# Antibody Fv design against D-dopachrome decarboxylase

The target is D-dopachrome decarboxylase from Branchiostoma floridae: MKWNSFPMSLWHVGRSLSLAGVLQCRPFSICKPARMPIVHIKTNLTQDQISDDFIKDTVKMVSGQVGKAESRVVVHVDAGQRMYLAGFDPFLLFEISDIGTLEQEADREKYTKAFFDFRVSQKLPVKYERIEVVFHRLPANEVGQKGTLRSNIVI

The starting Fv, numbered sequentially along each chain: VH: EVKLEESGGGLVQAGGSMKLSCVASGFTSGFISDNWVRQSPEKGLEWVAEIKDKYSRYATHYAESVKGRFSISRDDSRSTVYLQMNNLRAEDTGIYYCTRTRIKGLEYYSYWGQGTSVTVSS VL: DIVLTQSPASLAVSPGQRATISCRPSESLDQYGYILFNWFQQKPGQPPKLLIYAESNRASGVPARFTGSGSGTDFSLNIHPMEEDDIAMYFCQQDVKLPITFGGGTKLEIK

Co-folded model of the target and the binder:
């Protein structure tokens, strides 16, 4: 039922039907669907202010928060963007998209705190009030994977 | 409760080497950074080195005055932080504190050990 | 490097009165927003102890008579009312930009 904070997607699918997208289910554990969080970071901070290490650190932080393997986490950074909120001062938008991990308000609050802590730990020059976190809860039938819809790759 | 305990200090000749240890006990969560900070009458409090946790891939940073001579490392299995000091100079003399900073829920925590004395004789 | 200029170097205050310690960074810190600009207390023979973090937040167990304020290039620690237990050295610190730096310290005494 509960996953470690480190990414450990445990994928187990029994072979039975001709249904497309059958997940492999191991006999000794509860089958868990694959999760692929996408983290999209949009900012008017410059490319020089956003390092490859920042991207890798984002992968590790998100992996720890949602309990998925680092290899499953996608990070996309749009630095140097034209952004306006009462002026052109630095602004930082985190968008996280995922299947199944964003449903509970308590989890979204926990993730929000982690993103804000992350900004502080990374020493980014963005004021607290100019950071936003947006959650995109995705249904499996709106995500394509392995040549089909994710809803066809199930428990 | 986080508790930090340094050891390994003492008297050393200029050009010599010394390794400091810091044993950290107590559970911590959030973003963790382990540091060495030294204190002397001449320079006051001076940050020396940092090693971050696994979520920041154990990244290390050094004060310019020690870069290339000092090396910070961490052994999570022993809950211990090390500072390897090479080519020591008189200006490296001071009390060396092991510190842990923690960021969680926008709260900041700063834990300090009692310090270990390092004297570099010329 | 961000140099923190702390003043005064020494301050004597009567019990019950107000002690004010100033710390001025060599550059404005306003661009960072939520800023790890911190204050430490150090009693003789002891390591520094965190009093105030992020400009104005008291660390756990710190009495309400300690207040931090400021922004940009002008930060202060205020102690009111002054008590004998407050005799110590006080240091400001910035943990905003590497290298982490400290002020030169203020010795606070009872007048």
């Amino acid at each position: 039922m509960k996953w470690n904070s480190f990414p450990m997607s445990l994928w187990h699918v029994g072979r039975s039907l001709s249904l497309a997208g059958v997940l492999q289910c191991r006999p000794f554990s509860i089958c868990k669907p694959a999760r692929m969080p996408i983290v999209h970071i949009k900012t008017n901070l410059t490319q020089d202010q956003i390092s490859d290490d920042f991207i890798k650190d984002t992968v590790k932080m998100v992996s720890g928060q949602v309990g998925k393997a680092e290899s499953r986490v996608v990070v996309h950074v749009d630095a140097g963007q034209r952004m306006y909120l009462a002026g052109f001062d630095p602004f930082l938008l985190f968008e996280i998209s995922d299947i199944g991990t964003l449903e509970q308000e308590a989890d979204r609050e926990k993730y929000t705190k982690a993103f804000f802590d992350f900004r502080v730990s990374q020493k980014l020059p963005v004021k607290y009030e100019r950071i936003e976190v947006v959650f995109h809860r995705l249904p499996a039938n709106e995500v394509g994977q392995k040549g089909t819809l994710r809803s066809n790759i199930v428990i | 409760e986080v508790k930090l305990e340094e050891s390994g200090g003492g008297l050393v000749q200029a050009g010599g080497s010394m390794k400091l240890s810091c044993v950290a006990s107590g559970f911590t969560s959030g973003f963790i950074s382990d540091n060495w900070v030294r204190q002397s009458p001449e320079k006051g409090l001076e940050w020396v080195a940092e090693i971050k946790d696994k979520y920041s891939r154990y990244a290390t940073h050094y004060a310019e005055s020690v870069k290339g001579r000092f090396s910070i490392s961490r052994d999570d299995s022993r809950s211990t932080v090390y500072l390897q000091m090479n080519n020591l100079r008189a200006e490296d003399t001071g009390i060396y504190y092991c510190t842990r900073t923690r960021i969680k829920g926008l709260e900041y925590y700063s834990y300090w050990g009692q310090g270990t004395s390092v004297t570099v004789s010329s | 490097d961000i140099v923190l200029t702390q003043s005064p170097a020494s301050l004597a205050v009567s019990p019950g009165q107000r002690a004010t310690i100033s710390c001025r960074p060599s550059e404005s810190l306003d661009q960072y927003g939520y800023i790890l600009f911190n204050w430490f207390q150090q009693k003789p023979g002891q390591p520094p102890k965190l009093l105030i973090y992020a400009e104005s937040n008291r660390a756990s167990g710190v009495p309400a008579r300690f207040t931090g304020s400021g922004s940009g290039t002008d930060f202060s620690l205020n102690i009111h009312p002054m008590e004998e237990d407050d005799i110590a050295m006080y240091f400001c610190q910035q943990d905003v930009k590497l290298p982490i730096t400290f002020g030169g310290g203020t010795k606070l005494e009872i007048k």

Every structure and every effect on binding described here comes from computation rather than measurement.

## The heavy-chain CDR-H2 loop

Trial 1 combines heavy-chain K52S, K54Q and R57Q. It ranks far worse than the starting design, which remains the template. In the template, heavy-chain R57 forms salt bridges with target D53 and D57, K52 hydrogen-bonds to the backbone of target S121, and K54 only grazes target K60. The variant has no reliable pose. Neutral glutamine cannot form salt bridges and serine lacks lysine's reach, so either loss could be responsible.

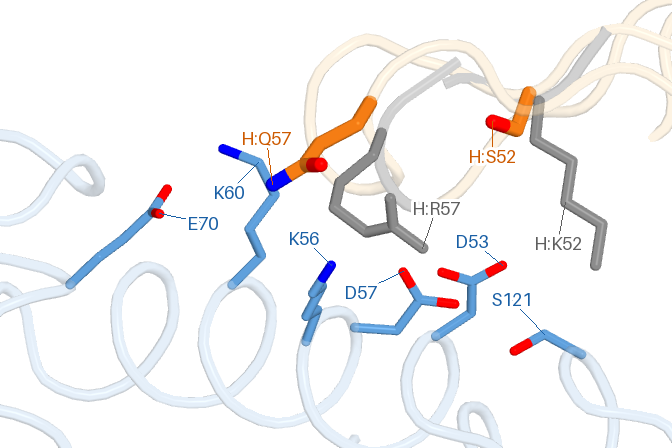
Heavy-chain R57Q and K52S overlaid on the template's pose near target D53, D57 and S121, with old side chains in gray, new ones in orange and target residues in blue. The close-ups each come from a single predicted structure, whose polar contacts are dashed; the text goes by what most predictions agree on, which may be fewer bonds.

## CDR-H3, CDR-L1 and the edge of CDR-H2

Trial 2 pairs heavy-chain L106V with light-chain G33D, and the predicted effect is strongly negative. Heavy-chain L106 lies against target F116 and Y128, with a backbone hydrogen bond to D117, while light-chain G33 skims target K127 and Y128. No dependable pose emerges. Shorter, beta-branched valine may fit the aromatic surface poorly, or aspartate may strain a loop shaped around glycine.

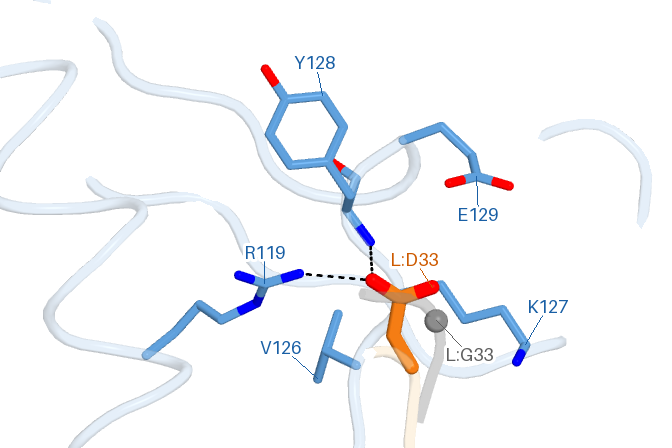
Light-chain G33D beside target R119, K127 and Y128.

Heavy-chain Y55W and light-chain Y32V make up trial 3, which is expected to reduce affinity sharply. Heavy-chain Y55 only brushes target D57, K60 and G64. Light-chain Y32 does more, resting on target P125 and making a backbone hydrogen bond with R119. The variant cannot be placed with confidence. Valine gives up a ring suited to stacking on proline, and tryptophan may crowd the edge of the site.

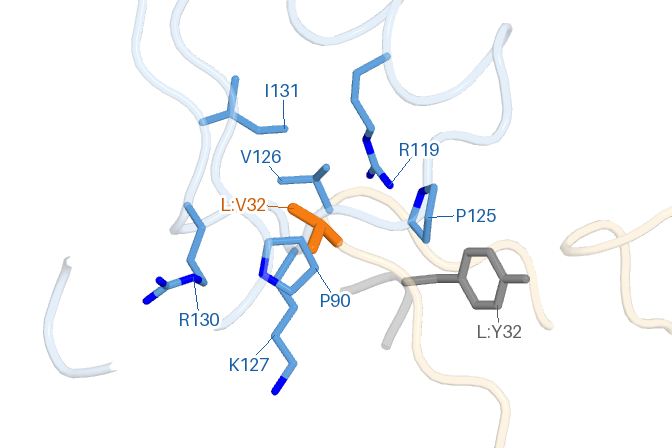
Light-chain Y32V overlaid on the template's pose near target R119 and P125.

With heavy-chain Y55K and I103E in trial 4, the modelled interface deteriorates badly. Heavy-chain I103 in CDR-H3 normally sits against target D117, V120 and S121. The new pose is uncertain, but both mutations look electrostatically awkward: glutamate would replace a hydrophobic group beside acidic target D117, and lysine would approach target K60.

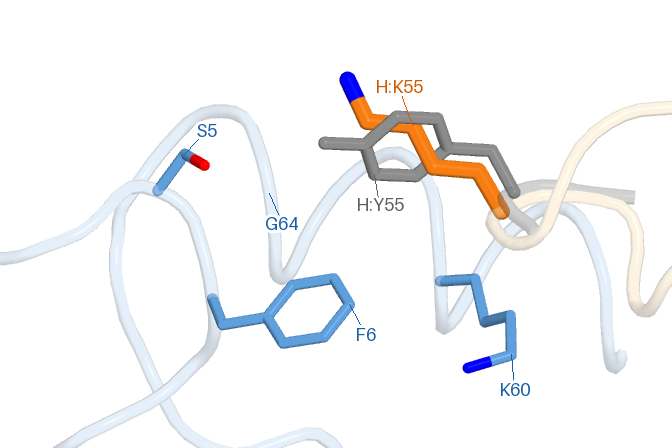
Heavy-chain Y55K overlaid on the template's pose near target K60 and G64.

## CDR-H2 and CDR-L3

Trial 5 introduces heavy-chain Y55I and light-chain L98Y. The design ranks better and becomes the template. Light-chain L98 has no lasting contact with the target, whereas Y98 leans on target K123, a natural pairing of an aromatic ring with a long lysine side chain. Heavy-chain I55 remains peripheral but now brushes hydrophobic target M61 instead of G64. Nearby, heavy-chain R57 gains a hydrogen bond to the backbone of target D53. Either mutation could account for the gain.

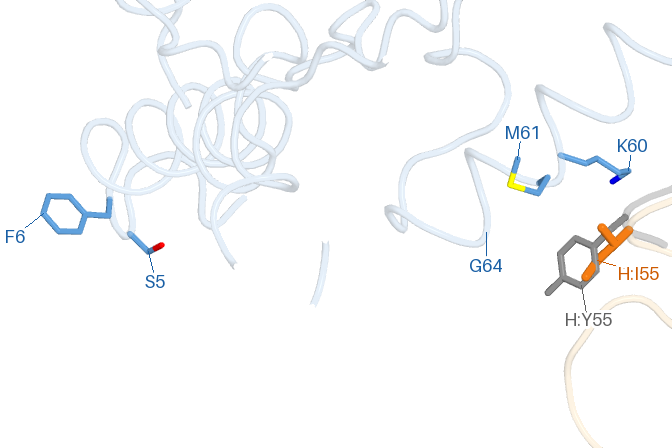
Heavy-chain Y55I near target K60, M61 and G64.

## CDR-L1 and the heavy-chain contacts

In trial 6, heavy-chain S29F and light-chain Y34L have a strongly negative predicted effect. Heavy-chain S29 in CDR-H1 makes no persistent target contact, while light-chain Y34 lies against target V120 and Y128. Without a trustworthy pose, the contacts cannot say which mutation matters. Leucine offers less surface than tyrosine, but a bulky phenylalanine could also reshape CDR-H1.

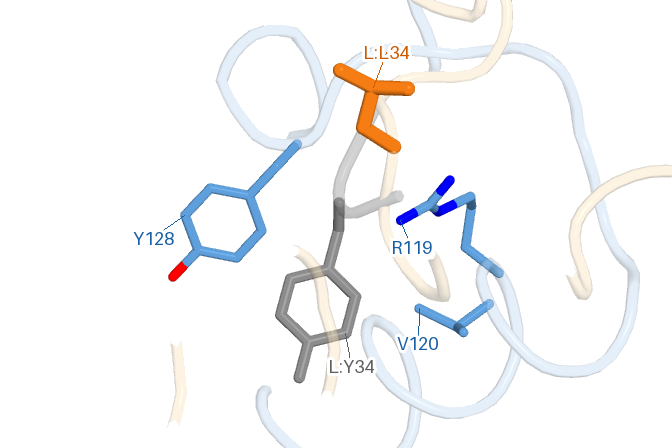
Light-chain Y34L overlaid on the template's pose near target R119, V120 and Y128.

Trial 7 tests heavy-chain R57K and L106G, and it ranks far below the template. Again the pose is unresolved. Lysine keeps the charge at heavy-chain 57 but lacks the broad guanidinium group that probably lets arginine span target D53 and D57. Glycine removes the side chain that covers target F116 and Y128, and may also loosen CDR-H3.

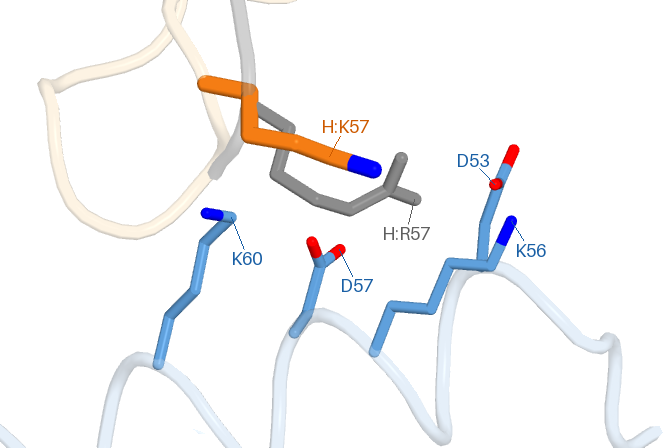
Heavy-chain R57K beside target D53, K56, D57 and K60.

Light-chain Q31N, Y32M and Y34L, all in CDR-L1, form trial 8 and are expected to reduce affinity greatly. In the template, light-chain Q31 skirts target P125, V126 and K127, and the tyrosines rest on target P125, V120 and Y128. The variant finds no convincing pose. Removing both rings together may leave the loop too little shape or surface to hold this region.

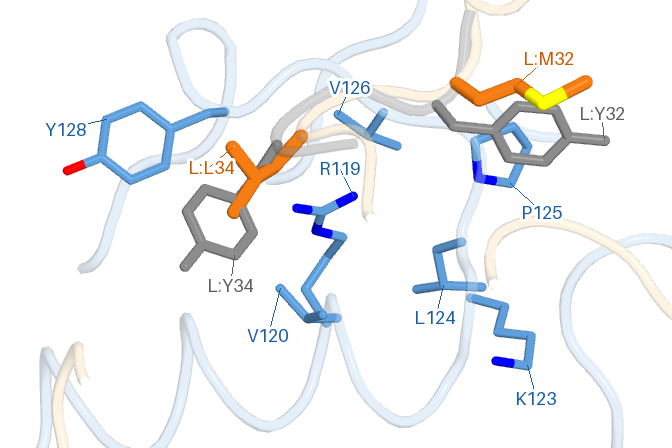
Light-chain Y32M and Y34L overlaid on the template's pose near target V120, P125 and Y128.

## CDR-H3 and its neighbours

Trial 9 brings together heavy-chain R102I, heavy-chain G105D and light-chain V96T. The modelled interface improves, and all three are carried into the new template. Heavy-chain 102 has no stable target contact before or after, and light-chain 96 still just brushes target K123. Heavy-chain D105 keeps the backbone hydrogen bond to target D117 but places a like charge beside it, and heavy-chain R57 now sits close to the similarly charged target K56.

The packing also shifts. Heavy-chain L106 picks up target K113 and light-chain Y34 picks up target R119, while both leave Y128 and light-chain Y32 leaves target P125. These contacts do not clearly explain the gain, although nearby target K113 may help accommodate the new aspartate.

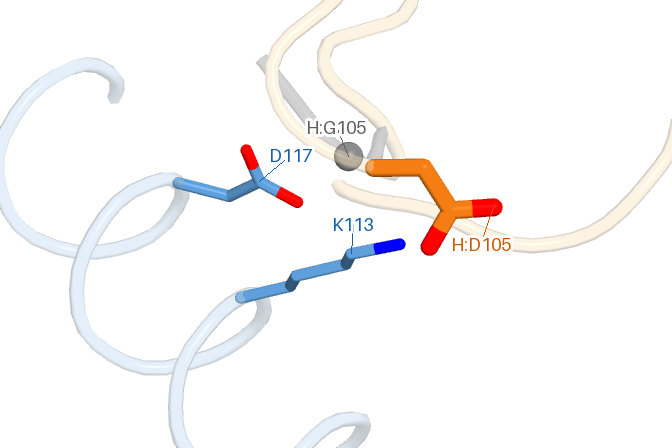
Heavy-chain G105D beside target K113 and D117.

For trial 10, the mutations are heavy-chain K52L, I103E and L106Y, and the predicted effect is severely negative. No reliable pose remains. Leucine cannot reproduce the lysine's hydrogen bond to target S121, glutamate again puts an acid by target D117, and tyrosine may be too large for the space against target K113 and F116. I103E has now appeared in two poorly ranked designs, though never alone.

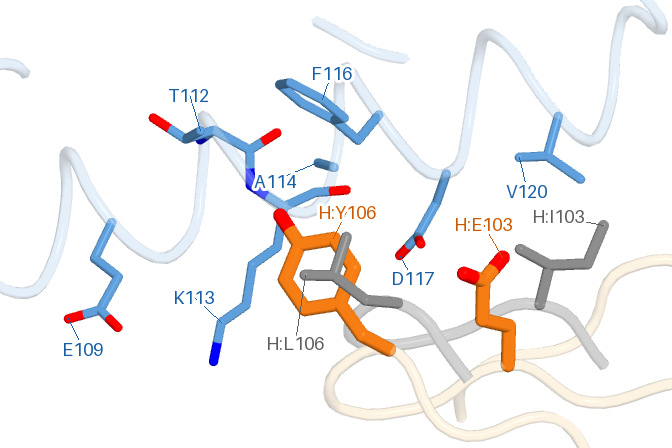
Heavy-chain L106Y and I103E overlaid on the template's pose near target K113, F116, D117 and V120.

## CDR-L1 and CDR-H2

Trial 11 couples heavy-chain K54S with light-chain Y34L. This pair is expected to enhance affinity, and the template takes on both mutations. Light-chain Y34 lies against target R119 and V120; L34 keeps the hydrophobic contact with V120 and exchanges R119 for K123. Heavy-chain 54 still barely reaches target K60, but serine removes a positive charge near that lysine, which may help.

Y34L is also present in trials 6 and 8, so those losses may come from its partner mutations. Alternatively, the tyrosine may have become dispensable once it left target Y128 in trial 9.

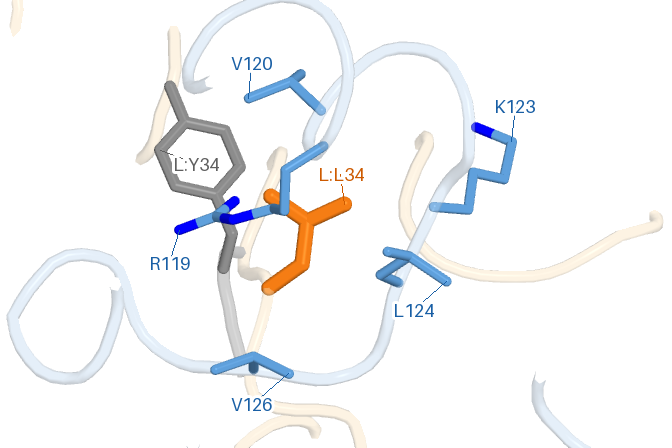
Light-chain Y34L among target R119, V120 and K123.

## CDR-H1 and the other heavy-chain loops

With heavy-chain F31Y and S54N, trial 12 ranks about level with the template, which is retained. Like the phenylalanine, heavy-chain Y31 nestles against target M61, D117, F118 and S121. It also reaches target A114 and hydrogen-bonds to its backbone. Heavy-chain N54 stays marginal at target K60, and heavy-chain S56 gains a hydrogen bond to target Q122. The added bonds bring no clear predicted benefit, perhaps because they only repay the cost of taking polar groups out of water.

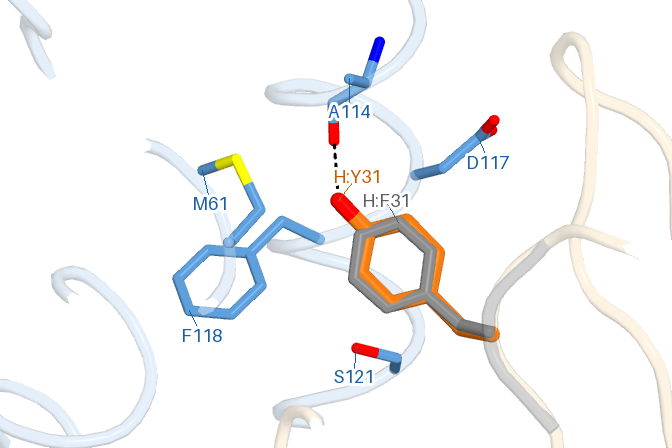
Heavy-chain F31Y among target M61, A114, D117, F118 and S121.

Trial 13 applies heavy-chain I55Y, R57K and I103L, and the modelled interface deteriorates markedly. Heavy-chain K57 keeps the salt bridge to target D57 and the packing against K60, but loses target D53 and K56. Heavy-chain Y55 adds target K60 to the M61 contact that isoleucine makes in this template, and L103 touches the same target residues as I103. The lost bridge to target D53 is the likeliest cause, consistent with trials 1 and 7, although the mutations are not separated.

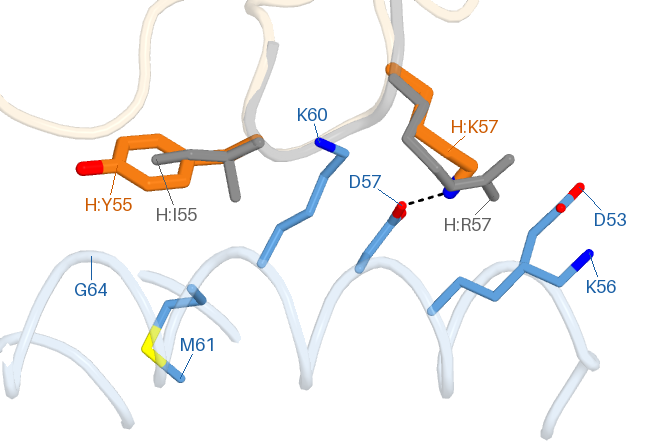
Heavy-chain R57K and I55Y near target D53, D57, K60 and M61.

Heavy-chain F31G and I103H are the mutations in trial 14, which ranks much worse. Glycine forfeits the packing of heavy-chain F31 against target M61, D117, F118 and S121. Heavy-chain H103 still meets target D117 and V120 but loses S121. Heavy-chain S56 bonds to target Q122, light-chain L34 reaches target R119, and heavy-chain D105 no longer crowds the charge of target D117, yet these do not compensate. Emptying the aromatic site probably costs the most.

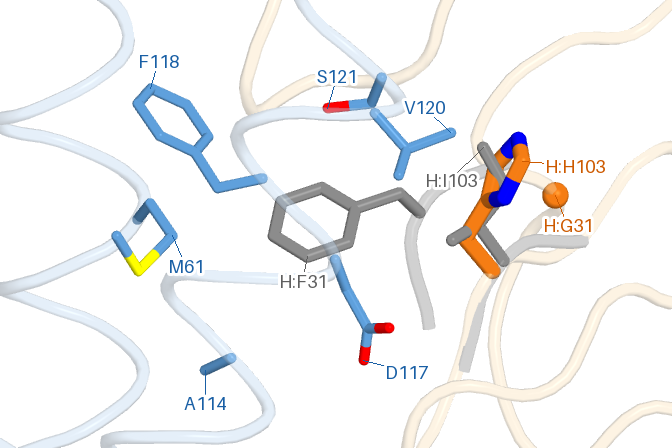
Heavy-chain F31G and I103H near target M61, D117, F118, V120 and S121.

## The whole interface

The best design is the template from trial 11, which ranks far better than the start and has a confidently predicted interface. It carries heavy-chain K54S, Y55I, R102I and G105D, with light-chain Y34L, V96T and L98Y.

Its sequence is: VH: EVKLEESGGGLVQAGGSMKLSCVASGFTSGFISDNWVRQSPEKGLEWVAEIKDSISRYATHYAESVKGRFSISRDDSRSTVYLQMNNLRAEDTGIYYCTRTIIKDLEYYSYWGQGTSVTVSS VL: DIVLTQSPASLAVSPGQRATISCRPSESLDQYGLILFNWFQQKPGQPPKLLIYAESNRASGVPARFTGSGSGTDFSLNIHPMEEDDIAMYFCQQDTKYPITFGGGTKLEIK

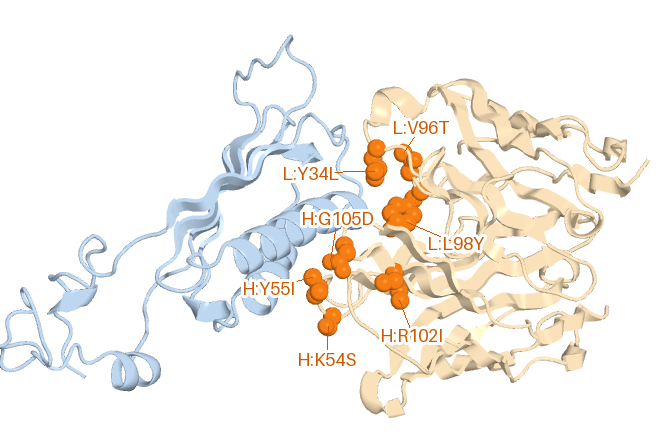
The final complex, with the target in pale blue, the binder in pale orange and side chains that differ from the start as orange spheres.

## What the target favors

On the target helix bearing D53 and D57, the predictions favor arginine at heavy-chain 57 to bridge both acids. Beside it, they favor isoleucine at heavy-chain 55 against target M61 and a small neutral residue at heavy-chain 54.

Along the target helix from K113 to Q122, they favor an aromatic ring at heavy-chain 31, either phenylalanine or tyrosine, against target M61 and F118. Heavy-chain I103 and L106 supply aliphatic packing on target V120 and F116, the CDR-H3 backbone bonds to target D117, and heavy-chain K52 reaches the backbone of target S121. In the light chain, L34 and L36 cover target V120, while D95 and Y98 meet target K123 with an acid and a ring.

The predictions argue against replacing heavy-chain R57, even with lysine, putting glycine at heavy-chain 31, making heavy-chain 103 polar or acidic, or resizing heavy-chain 106. Designs that replace heavy-chain K52 or light-chain Y32 also rank poorly. Every trial changes several residues, so these preferences are inferences from combinations.